# A nanobody against a Parasutterella phage tail assembly protein

Target sequence: MELVYPLKFGEETITNIEFKRPKQKLIRKLGYPFALKEDGEVRFFPDIVARYISELAALPMSVVDEMDAEDVLSASAEIVSFFGKDRPMVS

Starting nanobody (VHH), numbered sequentially along the chain: QVQLVESGGGLVQPGGSLRLSCAASRSISDDYTVGWYRQAPGKERESVASHFFTGQIRYADSVKGRFTISRDNAKNTVYLQMNSLKPEDTAVYYCTTVDIDTGEESWGQGTQVTVSS

The predicted pose of the binder on its target:
């Protein structure tokens, strides 16, 4: 996914991040990063989402903690889509 | 809370090598992402290398190809092999862990690395 707000990692500027698909080993350690409400609305768990971002994109938590809220929401949606039929398009 | 103790720092000439060690007070093999940070005088602390719970490894661009992070689960120890050292690698190096289950971070007290002729 392309970041709207680039991140600094040392002297590197990160403008794009790629998520590996989560495997059972990670899922059983972190739990699900979301819950479905009765109306089908997704509730995100920010603490768990942050750990998924760090592990799936191989970003230190210190870098993940600097992500803009817009990019966090986009990342949250992409991560949740791995658990469903409507997978995000990666280009 | 994991307690971390770094060792292996010192004075080395440019082009030399050092191996940093980080001993953990308890097992870190299955529940932790581990890493190394450094802070040079007058600079912000920066991530140098991370070894993720998923097995992925990330290096800062400035150390790629020269530094190698590894861990020995049997010894509860994290290593940083530093080769081809440069004066700009001079810093205090910190070992870190992140508990994957809780998100809790632990930091060592640091070890000084000085690269000077």
């Amino acid at each position: 996914m392309e970041l709207v707000y680039p991140l600094k990692f040392g002297e590197e500027t990160i403008t794009n991040i790629e998520f590996k698909r989560p495997k059972q080993k990670l899922i059983r350690k972190l739990g699900y990063p979301f819950a479905l409400k009765e109306d089908g609305e997704v509730r995100f768990f920010p603490d768990i989402v942050a750990r998924y971002i760090s592990e799936l994109a191989a970003l230190p938590m210190s870098v993940v903690d600097e992500m803009d809220a817009e990019d966090v929401l986009s990342a949250s949606a992409e991560i949740v889509s791995f658990f469903g039929k409507d997978r995000p398009m990666v280009s | 809370q994991v307690q971390l103790v770094e060792s292996g720092g010192g004075l080395v000439q440019p082009g030399g090598s050092l191996r940093l060690s980080c001993a953990a007070s308890r097992s870190i093999s299955d529940d932790y992402t581990v890493g190394w940070y450094r802070q040079a005088p007058g600079k912000e602390r920066e991530s140098v290398a991370s070894h993720f719970f998923t097995g992925q490894i990330r290096y800062a661009d400035s150390v790629k190809g020269r530094f190698t992070i590894s861990r020995d689960n049997a010894k509860n120890t994290v290593y940083l092999q530093m080769n081809s050292l440069k004066p700009e690698d001079t810093a205090v190096y910190y070992c870190t862990t992140v508990d994957i289950d809780t998100g809790e971070e632990s930091w060592g007290q640091g070890t000084q690395v000085t690269v000077s002729s």

The site centers on helical stretches of the target around K25–L30 and R51–A57, bordered by the K20–K23 and A58–P60 loops and strand residues F9 and E12. The nanobody's CDR2 lies across it, with F52 against target S54, E55 and A58–P60, and F53 against target K25, L26 and K29. CDR1 and CDR3 reach the helices, while the framework meets target F9, P60 and S62.

Every structure and binding effect described here is a computational prediction, not a measurement.

## CDR3 and CDR2 at the target helices

Judged against the starting design, I100→L is predicted to improve binding. Both isomers of this CDR3 residue rest on target L30 and E55, although the backbone hydrogen bond to target R51 is absent from the new model. The contacts do not explain the gain; leucine, branching farther from the backbone, may simply fit better. This design becomes the running best.

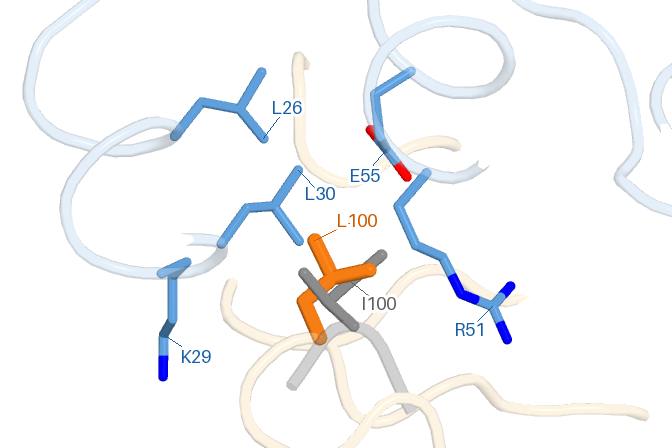
I100→L near target L30, R51 and E55, with the old side chain gray, the new one orange and target residues blue. In every panel, a dashed line is a polar contact in that particular model; some don't hold up in repeat predictions, and the text doesn't count them.

With T54→S + Q56→L in CDR2, the binder is expected to bind less strongly. Binder S54 keeps threonine's hydrogen bonds to target E55 and adds another, but lacks its methyl group. The new leucine lies against target K20, L56 and A58, giving up glutamine's hydrogen bond to the E55 backbone. Either loss could matter, and neither mutation is kept.

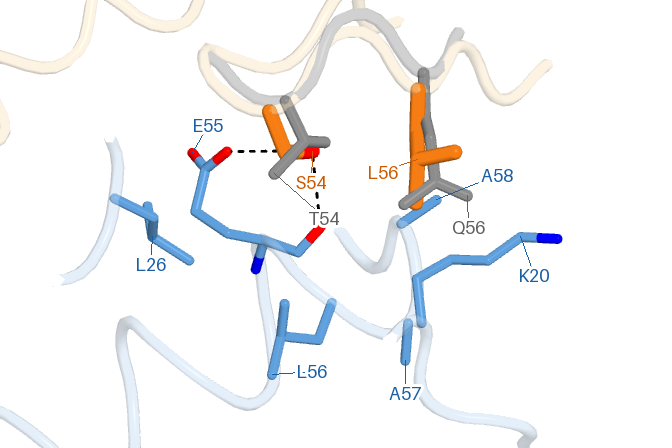
T54→S + Q56→L with target K20, E55, L56 and A58.

Versus the running best, the F53→Y + T54→S variant is predicted to be the weaker binder. Tyrosine reproduces phenylalanine's contacts with target K25, L26 and K29, and serine again adds a hydrogen bond to target E55. The contacts offer no clear cause, but T54→S is common to both weakened designs, making it a suspect.

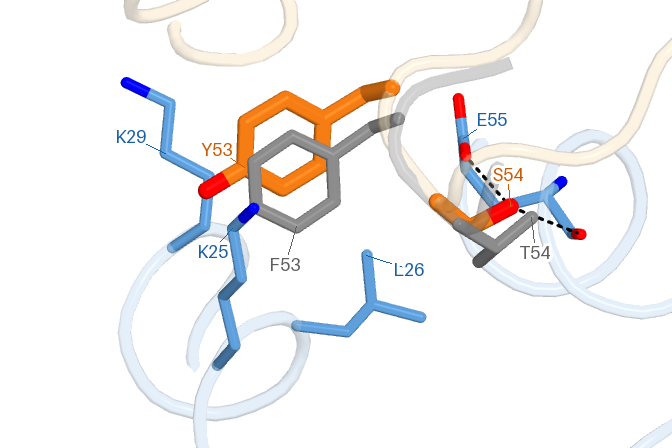
F53→Y + T54→S with target K25, L26, K29 and E55.

Q56→L + D101→S gives a design modelled to bind about as tightly as the running best, and it is not adopted. Leucine stays against target K20 and A58 without the hydrogen bond to the E55 backbone. In CDR3, serine gives up aspartate's salt bridge to target K29. Both polar contacts seem dispensable, unless the two mutations offset each other.

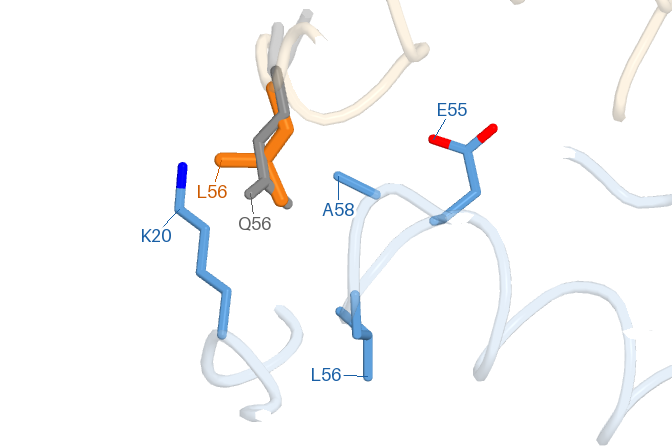
Q56→L with target K20, E55, L56 and A58.

F52→S + E105→W is predicted to strongly disfavor complex formation. Neither new residue can be placed reliably, so there are no new contacts to interpret. Binder F52 covers the target from S54 to P60, whereas E105 in CDR3 only grazes target M61. Removing the aromatic ring is the likelier cause, though the bulky tryptophan may contribute.

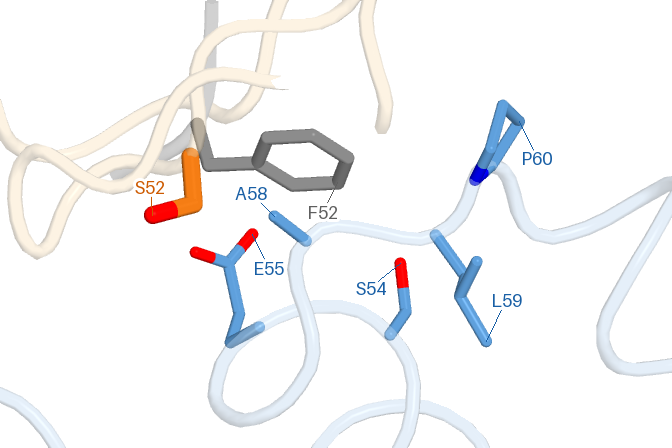
F52→S with target S54, E55, A58, L59 and P60.

Judged against the running best, D101→S alone confers essentially no change in computed binding, and is set aside. The salt bridge to target K29 disappears, leaving serine at the fringe of K29 and R51. Exposed ion pairs often add little because water competes for both partners. This result also suggests that Q56→L is nearly neutral, which points further toward T54→S as the earlier liability.

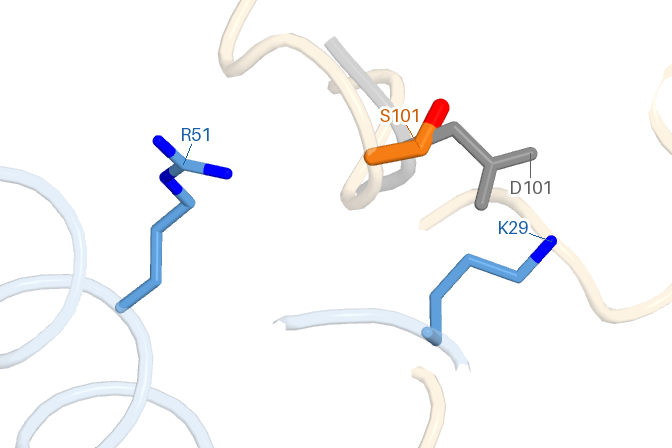
D101→S with target K29 and R51.

## Around target E55 and the A58 loop

If the binder carries T54→E, it is predicted to bind less strongly. Threonine lies against target E55 and forms hydrogen bonds with it; glutamate loses these and only brushes target K23, K25, L26 and E55. Placing one carboxylate near another is probably unfavorable, despite the nearby lysines.

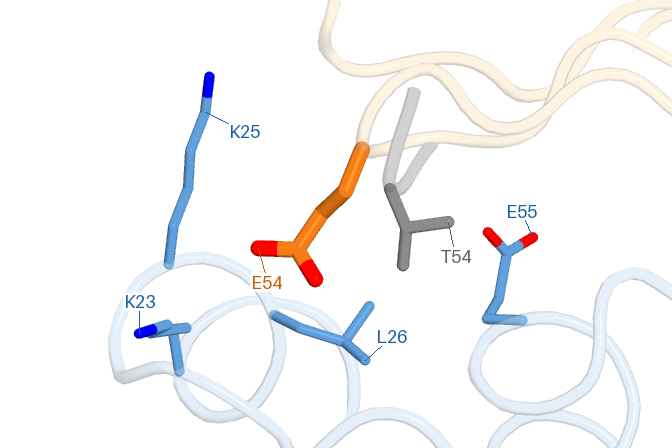
T54→E with target K23, K25, L26 and E55.

The T33→L + E105→A variant is probably a weaker binder than the running best, according to the prediction. In CDR1, leucine cannot replace threonine's hydrogen bond to target E55, and binder L100 also loses contact with that glutamate. Alanine removes only a marginal contact with target M61, so the lost hydroxyl is the more plausible cause.

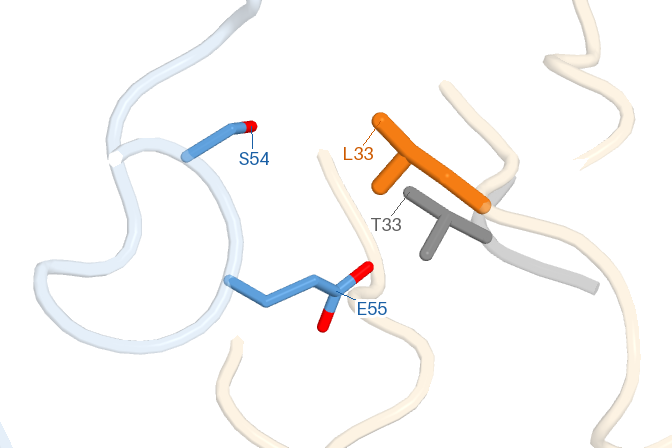
T33→L with target S54 and E55.

F53→L + R58→K yields a design modelled to bind more loosely. Leucine still reaches target K29 but no longer covers K25 and L26. Lysine stays against target F9 and gains a salt bridge to E12, yet loses arginine's hydrogen bonds to the target backbone at A57 and A58. The new ion pair apparently cannot offset these losses, whose separate costs are unknown.

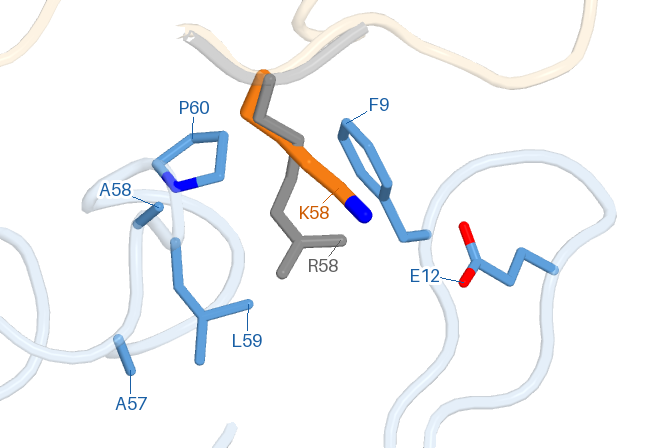
R58→K with target F9, E12, A57 and A58.

T33→H + T54→D is expected to disfavor complex formation substantially. Histidine preserves a hydrogen bond to target E55. Aspartate forms a salt bridge with target K20 but abandons all of threonine's contacts with E55. This echoes the glutamate result, although the larger ring at binder position 33 could add to the penalty.

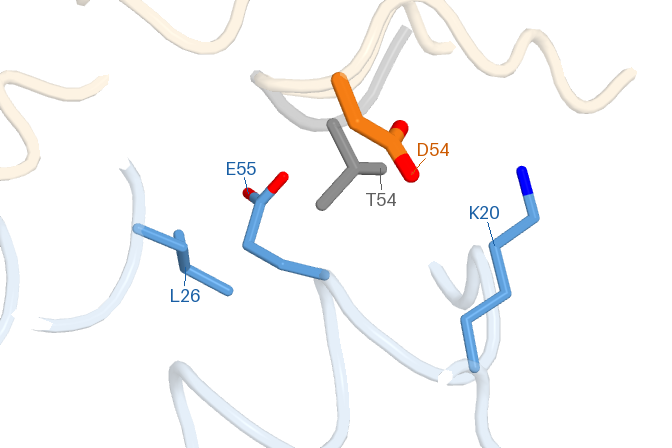
T54→D with target K20, L26 and E55.

Against the running best, F53→I + T54→R confers greatly diminished predicted binding. Isoleucine keeps target L26 and K29 but loses K25. Arginine makes a hydrogen bond to the backbone of target R21 instead of pairing with E55, and binder Q56 also lets go of the E55 backbone. Together the mutations appear to loosen CDR2's hold on the helix.

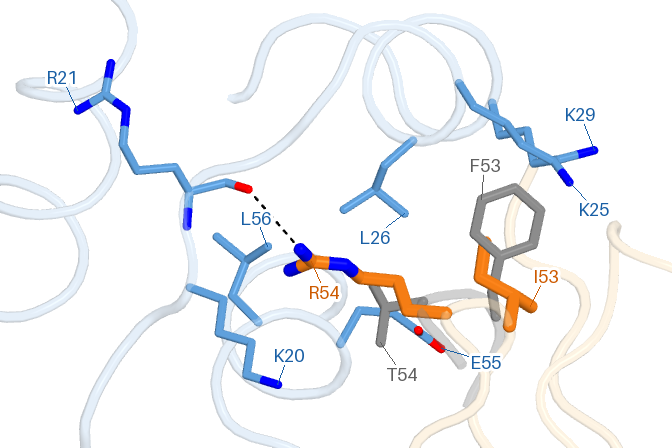
F53→I + T54→R with target R21, K25, L26, K29 and E55.

With R58→G + L100→I, the binder is predicted to bind far less strongly. Glycine makes no lasting target contact, forfeiting arginine's packing against target F9 and A58 and its hydrogen bonds to the target backbone. Isoleucine still meets target L30 and E55, and now K29, but reverses the earlier favorable mutation. Both changes probably contribute.

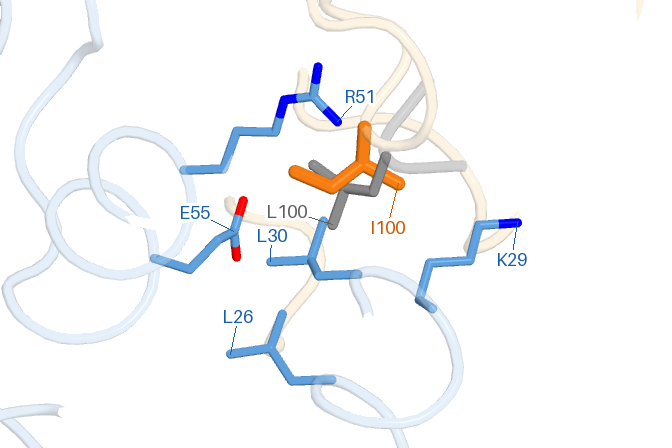
L100→I with target K29, L30 and E55.

## The basic patch and neighboring residues

Versus the running best, the D31→G + D101→S variant is computed to be the stronger binder. Both aspartates lose their salt bridges to target K29, and binder D30 takes over, pairing with target R28 and K29. Since D101→S alone is about neutral, D31→G is the likelier source of the gain, perhaps because glycine lets CDR1 reposition D30. Both mutations are carried forward.

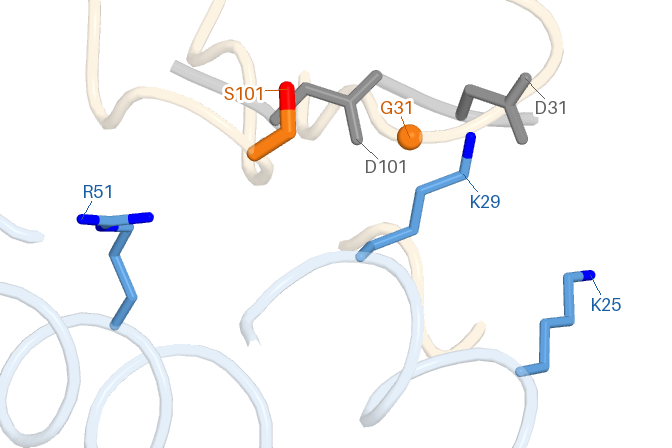
D31→G + D101→S with target K25, K29 and R51.

T54→Y + V98→I produces a design predicted to bind more tightly. Tyrosine retains threonine's contacts with target L26 and E55, including a hydrogen bond from its own backbone, and extends over target K20–K23 and L56. It also forms hydrogen bonds to the backbone of target R21 and K23. Binder I98, in CDR3, only skims target M61. Filling this recess with tyrosine is the probable explanation, though the mutations are not tested separately. The pair joins the running best.

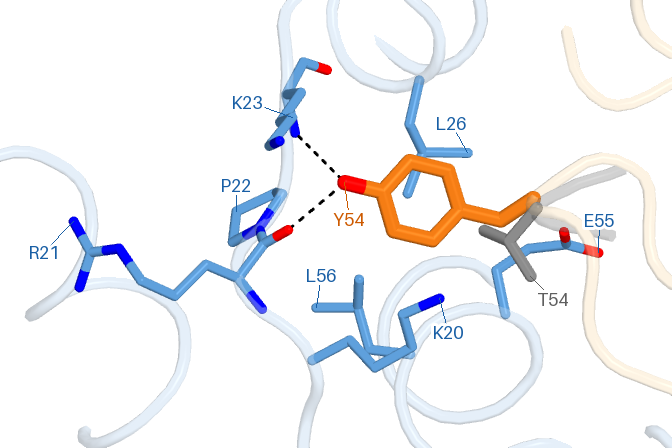
T54→Y with target K20–K23, L26, E55 and L56.

L100→R is predicted to disfavor complex formation sharply. Arginine keeps leucine's contacts with target L30, R51 and E55, and adds a hydrogen bond to target S54 and a salt bridge to E55. Elsewhere, binder Y54 loses target K20 and binder A60 loses target F9. The added bonds may not repay the cost of burying a charge beside target L30 and near R51, so leucine stays.

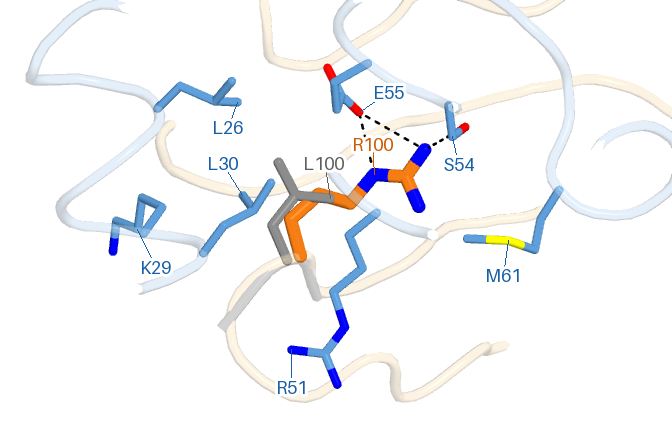
L100→R with target L30, R51, S54 and E55.

Judged against the running best, Y54→R + T102→L confers diminished binding in the prediction. Arginine contacts target K20, L26, E55 and L56, but loses tyrosine's packing and hydrogen bonds along target R21–K23. Binder position 102, in CDR3, stays at the edge of target R51 with either side chain. Loss of the tyrosine is the likelier cause, and neither mutation is kept.

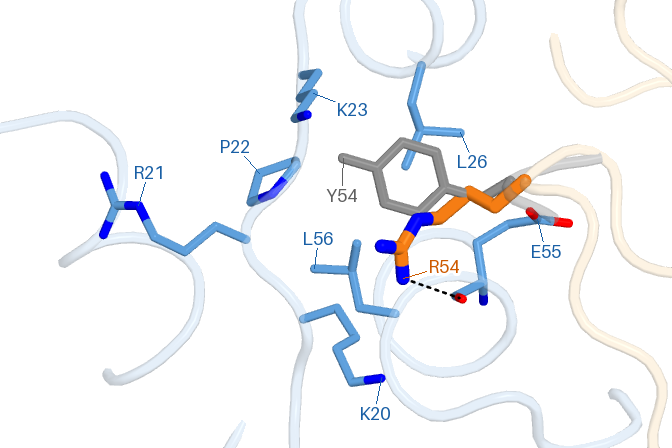
Y54→R with target K20–K23, L26, E55 and L56.

## The resulting complex

The best design overall carries D31→G + T54→Y + V98→I + I100→L + D101→S. It is predicted to bind far better than the starting nanobody, and its interface is modelled with confidence.

Final sequence: QVQLVESGGGLVQPGGSLRLSCAASRSISDGYTVGWYRQAPGKERESVASHFFYGQIRYADSVKGRFTISRDNAKNTVYLQMNSLKPEDTAVYYCTTIDLSTGEESWGQGTQVTVSS

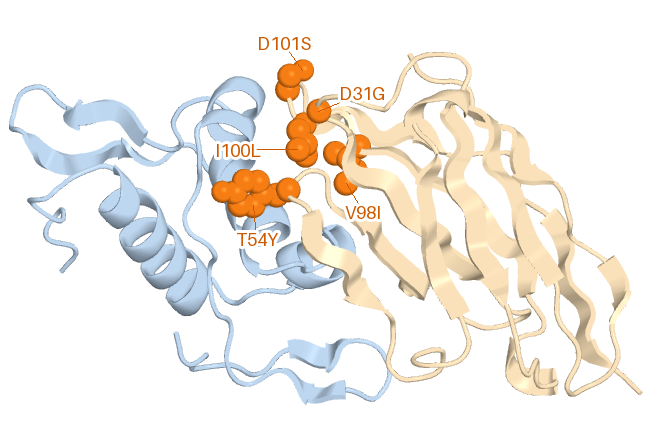
The whole final complex, with the target pale blue, the binder pale orange and side chains that differ from the start as orange spheres.

## What this target wants

The predictions favor an aromatic CDR2: binder F52 over target S54–P60, F53 against target K25, L26 and K29, and Y54 between the target's K20–K23 loop and E55. Binder R58 appears to anchor the edge near target F9 and A58. The evidence for F52, F53 and R58 comes only from paired mutations.

Around this core, the models prefer leucine at binder position 100 against target L30, and a small hydrogen-bonding residue such as threonine at 33 facing target E55. With glycine at binder position 31, D30 seems sufficient for the target's basic R28 and K29. Binder positions 56 and 101 tolerate the replacements tried.

The predictions argue against shrinking binder side chains 52, 53 or 58, placing serine or a charged residue at 54, or placing arginine at 100. On this surface, an extra salt bridge is an unreliable guide, and close packing combined with hydrogen bonds to the target backbone appears to matter more.